# Side-chain replacements in an antibody Fv directed at an HMG box protein

The target is an HMG box domain-containing protein from Piromyces sp.

Target sequence: MSSFQKRRRTPKHPSQPKHPSSAFLFYLREVRSGYVAQHPTKSLGFISKLISKAWKELSDEEKAIYVKKSEEDKIRYNNEKKIWEEEMAKKKNNSNC

Starting heavy (HC) and light (LC) chains, each numbered sequentially: VH: DVQLQESGPSLVKPSQTLSLTCSVTGDTSSIDYLSWIRKFPGNRLEYMGYVLDDGSAYYNPSLKSRISITRDTSKNQYYLDLNSVTTEDTATYYCANLATGYWGQGTLVTVSA VL: DIVLTQSPATLSVTPGNSVSLSCRASQSIDDDLHWYQQKSHESPRLLIKYASTLESGIPSRFRGRGRGTRFRLSINSVETEDFGMYFCQQSLRQPATFGGGTKLEIK

This is the structural model for those sequences.
């Protein structure tokens, strides 16, 4: 891992867990391909503006499914982070010997 | 925070393929698509294209069929391939997410015999 | 493609004075215009989104105005850290396009 990525870390592990996604990001991922298809000449910046506006106009009930996905993702992240941190601690202790 | 970093050769010969990698570290969940932009000598910026997280891509017609933008989500890496380069492709290449304003540091690629 | 024309090409200013930079679009782009700063050997830094929305962490001395085809970036009481290149970028139509830039330099 020395060619284009000069890191001073141990050999690459399975990646750190991905950070949790926001409720808006879950919404964005669900709807963006449809917006892109409906607006073939518009840039992603324009499309992002439309999606952001649509998100702000959702009711709390309509947002709830995305809020729930985001909360579940936080739980997923916390569990994976705990396991990953325990694995890193084991490897650090072994390398210090 | 999110960090973007371009990597690849700094010198490419004419007619070859220019291949660059963008590595995303930090809060990678905040990056949902990736664009490539290049800056020519003389400060002209050109938007090259993007790839979405579903693998679909857009390419600037000025680059026609010479360009390919791809991704590997398991590595949080994005790739630019530009075929059949000429000296006119000499530029600083950036990966960026324009919605969030995150840009890499840029990498100068010189196309020369 | 939508052409963005920035003026002036170079703007010399004494720190403490205020400046205004212009970006003109070849066709109406509503408020889909963004401003970037780029200092030597650095990547572009987003200052203003959608003509007038200040990006988080950007000093309040920066202000964007405009809609349609005429846009301006103002910097109140220029500081030495503000010298560098400024670009506008449109996000209405593909491909996204950038202006030619304005160089802000010390007088």
């Amino acid at each position: 891992m020395s060619s284009f990525q000069k890191r001073r870390r141990t050999p690459k592990h399975p990646s750190q867990p991905k950070h949790p996604s926001s409720a808006f990001l879950f919404y964005l991922r669900e709807v963006r391909s449809g917006y892109v298809a409906q607006h073939p000449t518009k840039s992603l910046g324009f499309i992002s503006k439309l999606i952001s506006k649509a998100w702000k106009e959702l009711s709390d009930e309509e947002k709830a499914i995305y809020v729930k996905k985001s909360e579940e993702d936080k739980i997923r992240y916390n569990n994976e982070k705990k396991i990953w941190e325990e694995e890193m601690a084991k490897k650090k202790n072994n390398s210090n010997c | 925070d999110v960090q973007l970093q371009e990597s690849g050769p700094s010198l490419v010969k004419p007619s070859q393929t220019l291949s660059l990698t963008c590595s995303v570290t930090g809060d990678t969940s905040s990056i949902d698509y990736l664009s490539w932009i290049r800056k020519f000598p003389g400060n002209r910026l050109e938007y090259m294209g993007y790839v979405l997280d579903d693998g679909s891509a857009y390419y600037n017609p000025s680059l026609k069929s010479r360009i390919s933008i791809t991704r590997d989500t398991s590595k949080n890496q994005y790739y630019l391939d530009l075929n059949s380069v000429t000296t006119e492709d000499t530029a600083t290449y950036y990966c960026a997410n324009l919605a969030t304003g995150y840009w890499g540091q840029g990498t100068l690629v010189t196309v020369s015999a | 493609d939508i052409v963005l024309t920035q003026s002036p090409a170079t703007l010399s200013v004494t720190p403490g004075n205020s400046v205004s930079l212009s970006c003109r679009a070849s066709q109406s782009i509503d408020d889909d215009l963004h401003w970037y700063q780029q200092k030597s050997h650095e990547s572009p830094r987003l200052l203003i989104k959608y003509a007038s929305t200040l990006e988080s962490g950007i000093p309040s001395r920066f202000r964007g105005r405009g809609r349609g085809t005429r846009f301006r970036l103002s910097i109140n009481s220029v500081e030495t850290e503000d010298f560098g290149m400024y670009f506008c970028q449109q996000s209405l139509r593909q491909p996204a396009t950038f202006g030619g830039g304005t160089k802000l330099e010390i007088k």

All structures and outcomes described here are computational predictions, judged at the binding interface, and none is measured.

## 1. HC Tyr50 to Phe

The first candidate changes HC Tyr50, a CDR-H2 residue resting against target Leu44, to Phe. The calculation strongly disfavors it, and the starting sequence remains the working design. No reliable binding mode emerges. The hydroxyl appears to matter, although the Leu44 contact does not explain why.

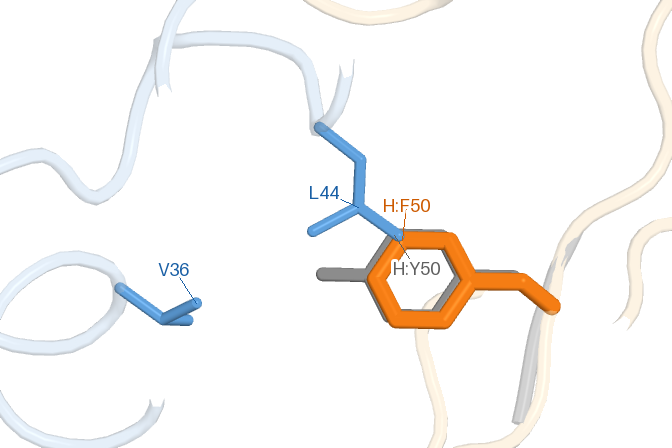
HC Tyr50 to Phe, overlaid on the earlier pose, with the old side chain gray, the new one orange and target Val36 and Leu44 blue. These views use one predicted model apiece and draw its polar contacts as dashes; only those that persist from model to model count as bonds in the text.

## 2. HC Ser30 to Glu and LC Ala96 to Asn

Neither HC Ser30 in CDR-H1 nor LC Ala96 in CDR-L3 touches the target consistently. With Glu and Asn in their places, the candidate is superior by the score and becomes the working design. Asn96 only grazes target Ser43 and Glu30 finds no stable partner, so the contacts neither explain the gain nor assign it to one replacement.

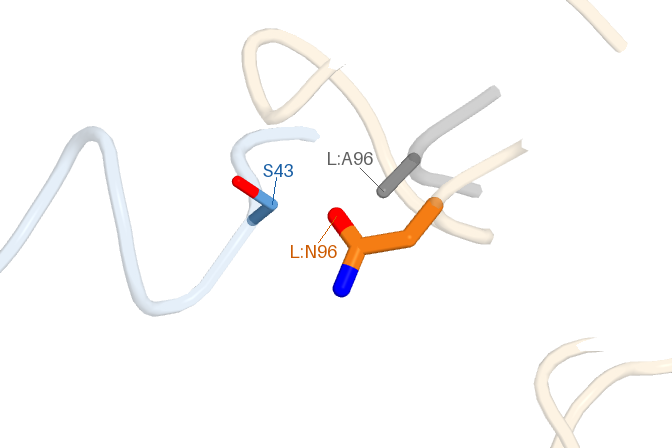
LC Ala96 to Asn, beside target Ser43.

## 3. HC Leu52 to Phe and LC Asp32 to Tyr

HC Leu52 in CDR-H2 lies against target Arg32 and Leu44, while LC Asp32 in CDR-L1 forms a salt bridge with target Lys49. Making both aromatic leaves the score about level, and neither is kept. Phe52 retains leucine's partners, and Tyr32 covers target Gly45, Phe46 and Lys49. Added packing may offset the lost charge pair.

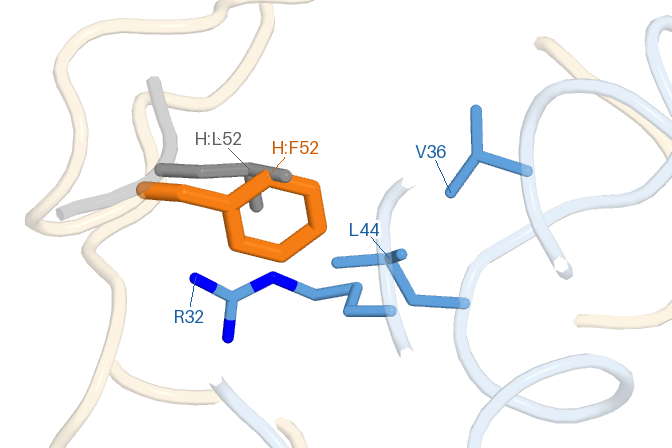
HC Leu52 to Phe, with target Arg32, Val36 and Leu44.

## 4. HC Ser29 to Arg and LC Asp32 to Pro

Arg replaces HC Ser29, which touches target His19, and Pro replaces LC Asp32, a partner of target Lys49. This candidate is markedly inferior to the working design. The binder shifts, neither new residue holds a contact, and HC Asp27 leaves His19. Extra positive charge near a basic target, or proline's constraint on the loop, could be responsible.

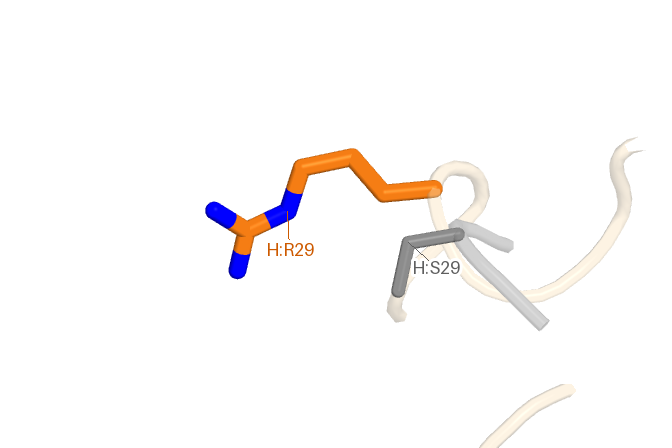
HC Ser29 to Arg, with the old binder overlaid on the new pose and no target residue near enough to draw.

## 5. HC Leu52 to Phe and LC Asp31 to Arg

HC Leu52, against target Arg32 and Leu44, again becomes Phe, while LC Asp31, salt-bridged to target Lys49, becomes Arg. The pair is heavily disfavored, and the complex cannot be placed with confidence. Since Phe52 is tolerated in candidate 3, repulsion between Arg31 and Lys49 is the likelier cause, though it is not tested alone.

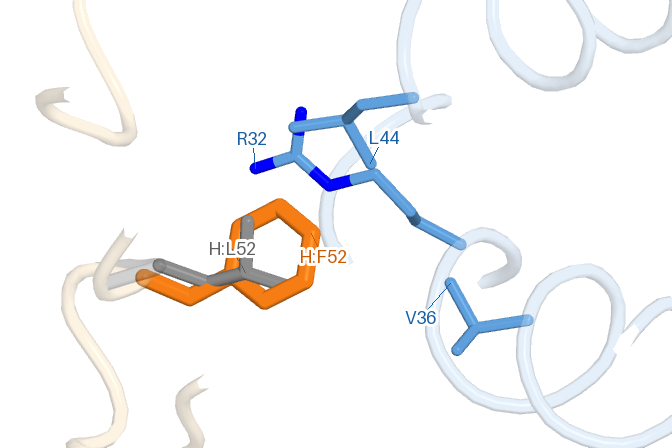
HC Leu52 to Phe, overlaid on the earlier pose, with target Arg32, Val36 and Leu44.

## 6. LC Arg93 to Tyr

LC Arg93 in CDR-L3 hydrogen-bonds to target Thr41 and sits near the similarly charged target Lys42. The calculation is essentially indifferent to Tyr here, and Arg stays. The ring leans on both residues, so relief from repulsion may balance the lost hydrogen bond.

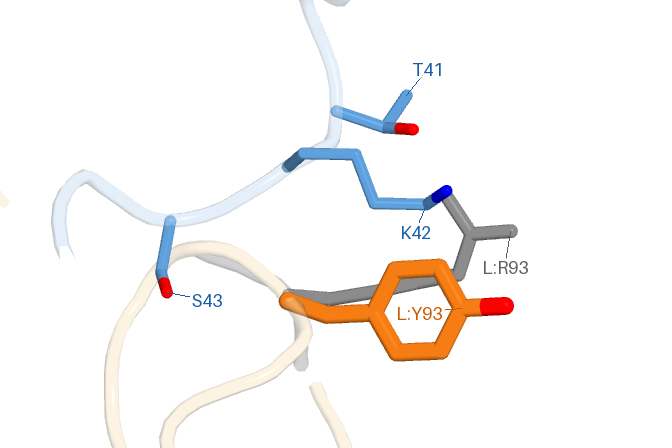
LC Arg93 to Tyr near target Thr41, Lys42 and Ser43, with the old binder overlaid on the new pose.

## 7. LC Gln94 to Asp

LC Gln94 in CDR-L3 hydrogen-bonds to the target backbone at Thr41 and Lys42 and rests against Lys42 and Ser43. Its replacement by Asp is favored by the calculation and carried forward. In a shifted pose, Asp94 touches Ser43 and bonds to the backbone of target Leu44, while HC Ser29 and Glu30 reach target Ser22. A short carboxylate plausibly suits a backbone amide in these basic surroundings.

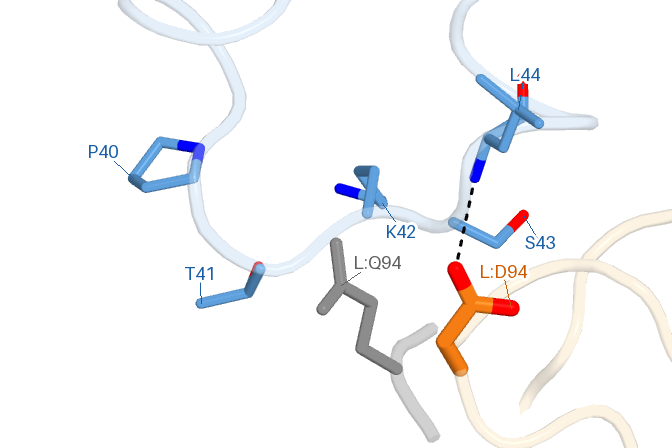
LC Gln94 to Asp, alongside target Pro40 through Leu44.

## 8. LC Leu92 to Gln

LC Leu92 contacts target Lys42 and Phe46, and its backbone hydrogen-bonds to target Ser43. Gln scores much the same and is not adopted. It loses Lys42 but preserves the other interactions, suggesting that this position depends more on its backbone than on leucine itself.

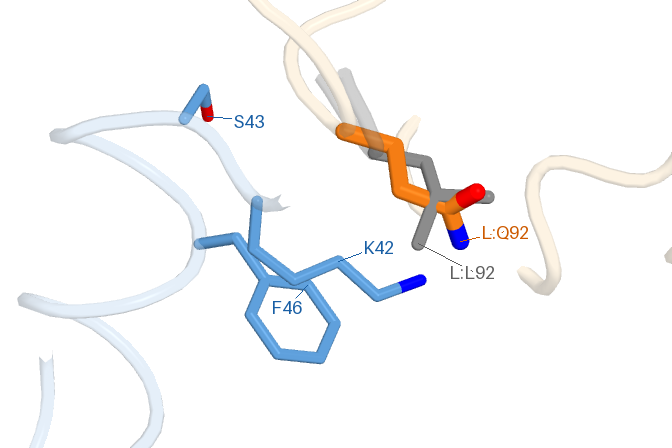
LC Leu92 to Gln, with target Lys42, Ser43 and Phe46.

## 9. LC Arg93 to Tyr

Tyr is tried again at LC Arg93, which now bonds to both the side chain and backbone of target Thr41, still near target Lys42. This time it is inferior by the score. Tyr93 touches only Lys42. With LC Asp94 next door, the hold on Thr41 once shared with Gln94 probably falls to Arg93, making the same replacement costlier.

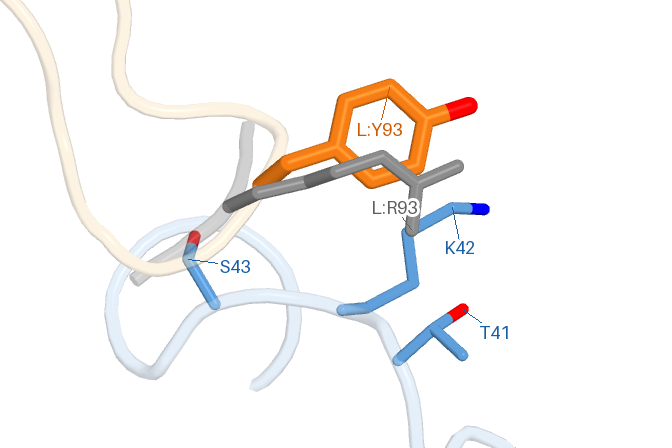
LC Arg93 to Tyr, with target Thr41, Lys42 and Ser43.

## 10. LC Asp32 to Glu

LC Asp32, paired with target Lys49, is lengthened to Glu. The score hardly moves, and Asp is retained. Glu32 keeps the salt bridge and also reaches target Phe46; the flexible lysine can presumably accommodate either acid.

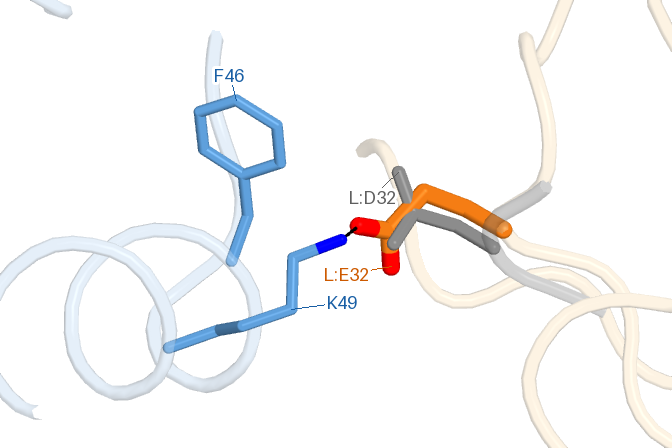
LC Asp32 to Glu, beside target Phe46 and Lys49.

## 11. LC Tyr50 to Gln

LC Tyr50 in CDR-L2 lies along target Lys49. Gln is neither favored nor disfavored, leaving the working design unchanged. It merely brushes the lysine, which suggests that the ring's packing contributes little.

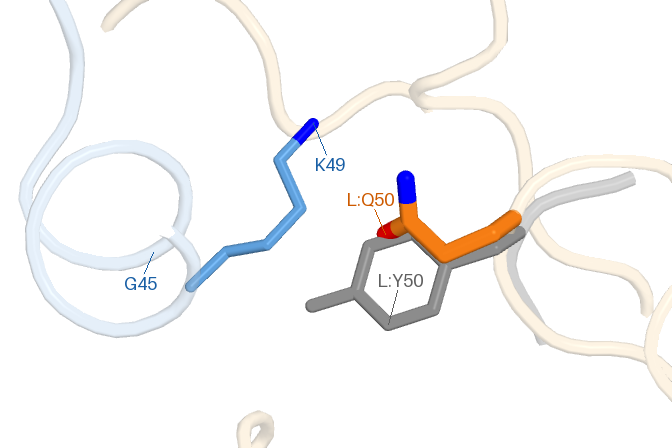
LC Tyr50 to Gln, near target Gly45 and Lys49.

## 12. HC Gly26 to Ala

HC Gly26 in CDR-H1 makes only glancing contact with target His19. The Ala candidate is superior by the score and becomes the working design. Ala26 itself still scarcely touches His19, but the pose changes: HC Val24 and Thr28 settle against that histidine, HC Glu30 meets target Lys18, and the bonds to target Ser22 disappear. Alanine may act indirectly, by restricting the loop's conformation.

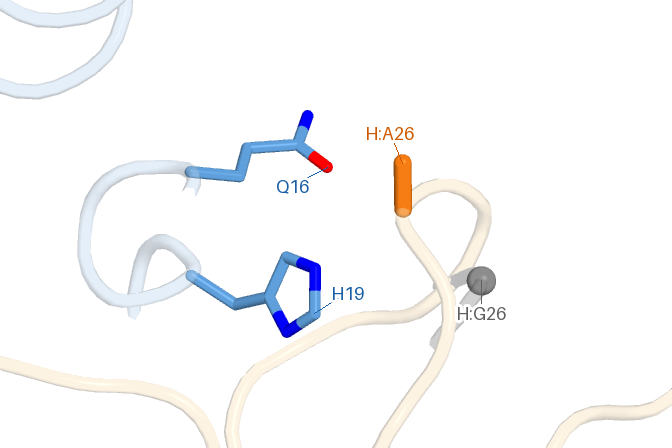
HC Gly26 to Ala, near target Gln16 and His19.

## 13. HC Asp32 to Ile

HC Asp32 in CDR-H1 touches target Leu25 and Leu28 and forms a salt bridge with target Arg32. The calculation disfavors Ile here. Only the Leu28 contact survives, and the binder moves, drawing HC Val24 and Thr28 off target His19. Despite the nearby leucines, this position seems to need its charge, even though HC Asp53 takes up Arg32.

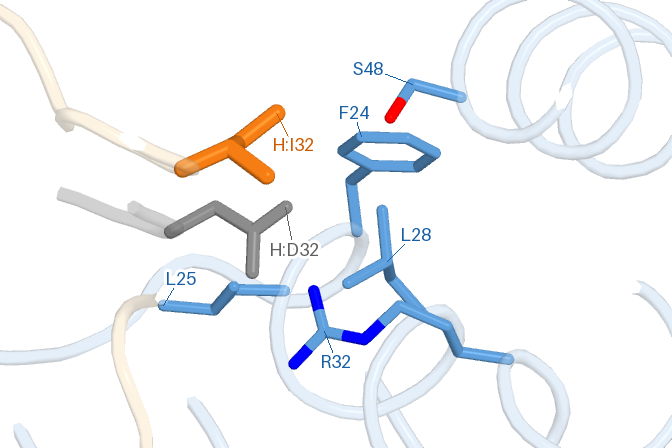
HC Asp32 to Ile, with target Phe24, Leu25, Leu28, Arg32 and Ser48.

## 14. HC Tyr33 to His and LC Asp32 to Tyr

HC Tyr33, against target Leu44, becomes His, and LC Asp32, paired with target Lys49, becomes Tyr. The result is far inferior by the score. In an altered pose, His33 still meets Leu44, while Tyr32 trades the salt bridge for packing against target Phe46 and Lys49. Candidate 3 tolerates Tyr32, so suspicion falls on the smaller, more polar histidine, but the replacements are not separated.

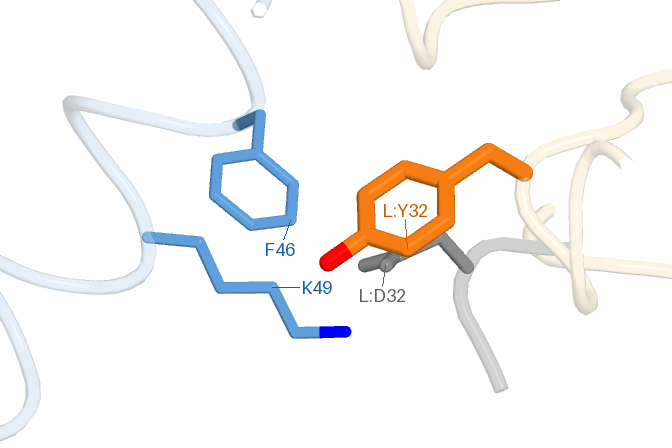
LC Asp32 to Tyr, beside target Phe46 and Lys49.

## 15. HC Thr28 to Gln

HC Thr28 rests on target His19. Replacing it with Gln makes no appreciable difference, and Thr stays. Gln28 only skims target His19 and Pro20, so close packing from this position appears dispensable.

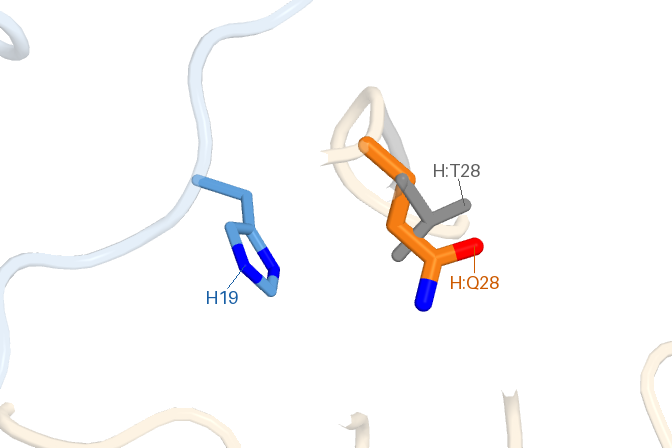
HC Thr28 to Gln, next to target His19.

## 16. HC Asp53 to Gly

HC Asp53 in CDR-H2 forms salt bridges with target Lys18 and Arg29. Gly is strongly disfavored by the calculation. It makes no lasting contact, and the likely cost is the loss of an acid linking the target's loop and helix, perhaps compounded by greater backbone flexibility.

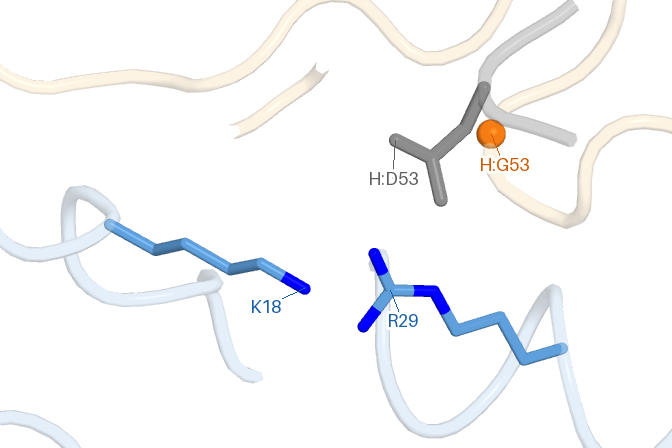
HC Asp53 to Gly, with target Lys18 and Arg29.

## 17. HC Glu30 to Tyr

HC Glu30 now nestles among target Lys18, His19, Ser21 and Leu25, with a backbone hydrogen bond to target Pro20. The Tyr candidate is inferior by a wide margin. The ring lies against target Phe24 and Leu25, the pose shifts, and HC Val24 and Thr28 lose His19. A bulky, neutral ring probably cannot occupy glutamate's place beside the basic loop.

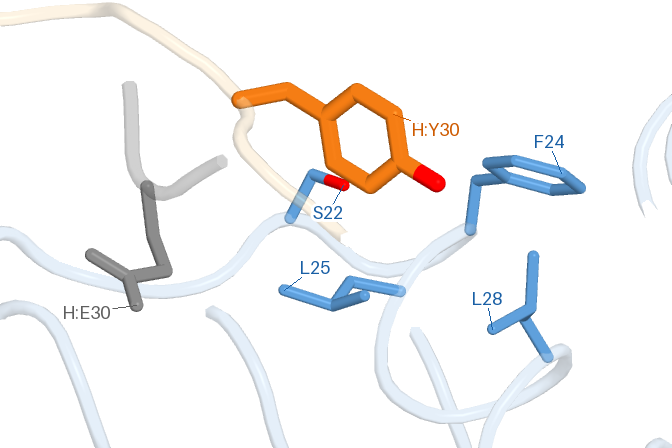
HC Glu30 to Tyr near target Ser22, Phe24, Leu25 and Leu28, with the old binder overlaid on the new pose.

## 18. HC Ser29 to Thr

HC Ser29 lightly touches target His19 and Pro20. Thr scores about equally and is not kept. Its contacts are just as faint, so the added methyl group apparently finds little to do.

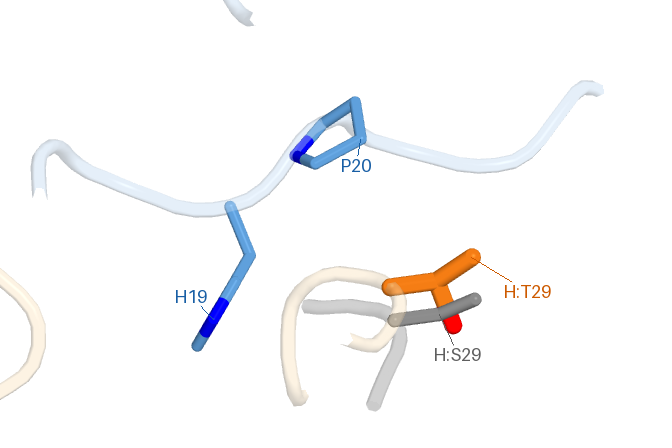
HC Ser29 to Thr, near target His19 and Pro20.

## The resulting design and what the predictions favor

Candidate 12 is the best overall and is far superior to the start by the score, with a confidently predicted interface. It carries HC Gly26 to Ala, HC Ser30 to Glu, LC Gln94 to Asp and LC Ala96 to Asn.

Final sequence: VH: DVQLQESGPSLVKPSQTLSLTCSVTADTSEIDYLSWIRKFPGNRLEYMGYVLDDGSAYYNPSLKSRISITRDTSKNQYYLDLNSVTTEDTATYYCANLATGYWGQGTLVTVSA VL: DIVLTQSPATLSVTPGNSVSLSCRASQSIDDDLHWYQQKSHESPRLLIKYASTLESGIPSRFRGRGRGTRFRLSINSVETEDFGMYFCQQSLRDPNTFGGGTKLEIK

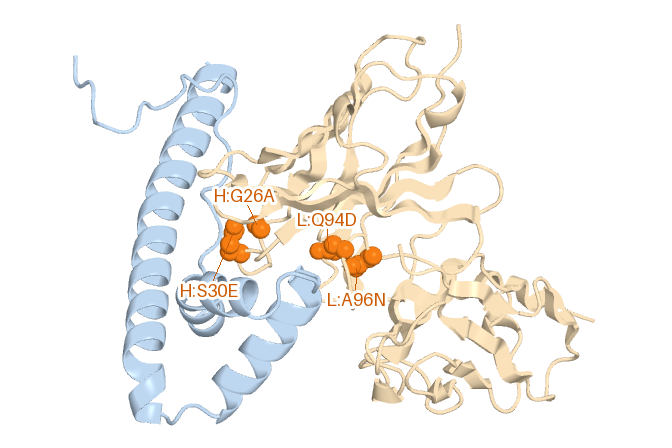
The final complex, with the target pale blue, the binder pale orange and side chains that differ from the start as orange spheres.

The predictions favor acidic side chains facing the target's basic ones: HC Asp53 at Lys18 and Arg29, HC Asp32 at Arg32, HC Glu30 beside Lys18, and LC Asp31 and Asp32 at Lys49, with Glu equally acceptable at LC position 32. Target Leu44 is best met by large packing residues, namely HC Tyr33, Tyr50 with its hydroxyl, and Leu52.

Along target Thr41 to Leu44, the favored arrangement combines backbone bonds from LC Ser91 and Leu92 with Arg93 and a short acid at position 94. At target His19, it has Ala at HC position 26, with framework residues HC Val24 and Asn76 joining the interface. HC positions 28 and 29 and LC positions 50 and 92 tolerate the polar alternatives tried.

The predictions argue against removing the heavy chain's acids at positions 30, 32 and 53 or trimming its tyrosines around Leu44. On the less certain evidence of paired replacements, they also disfavor Arg at HC position 29 or LC position 31, and Pro at LC position 32.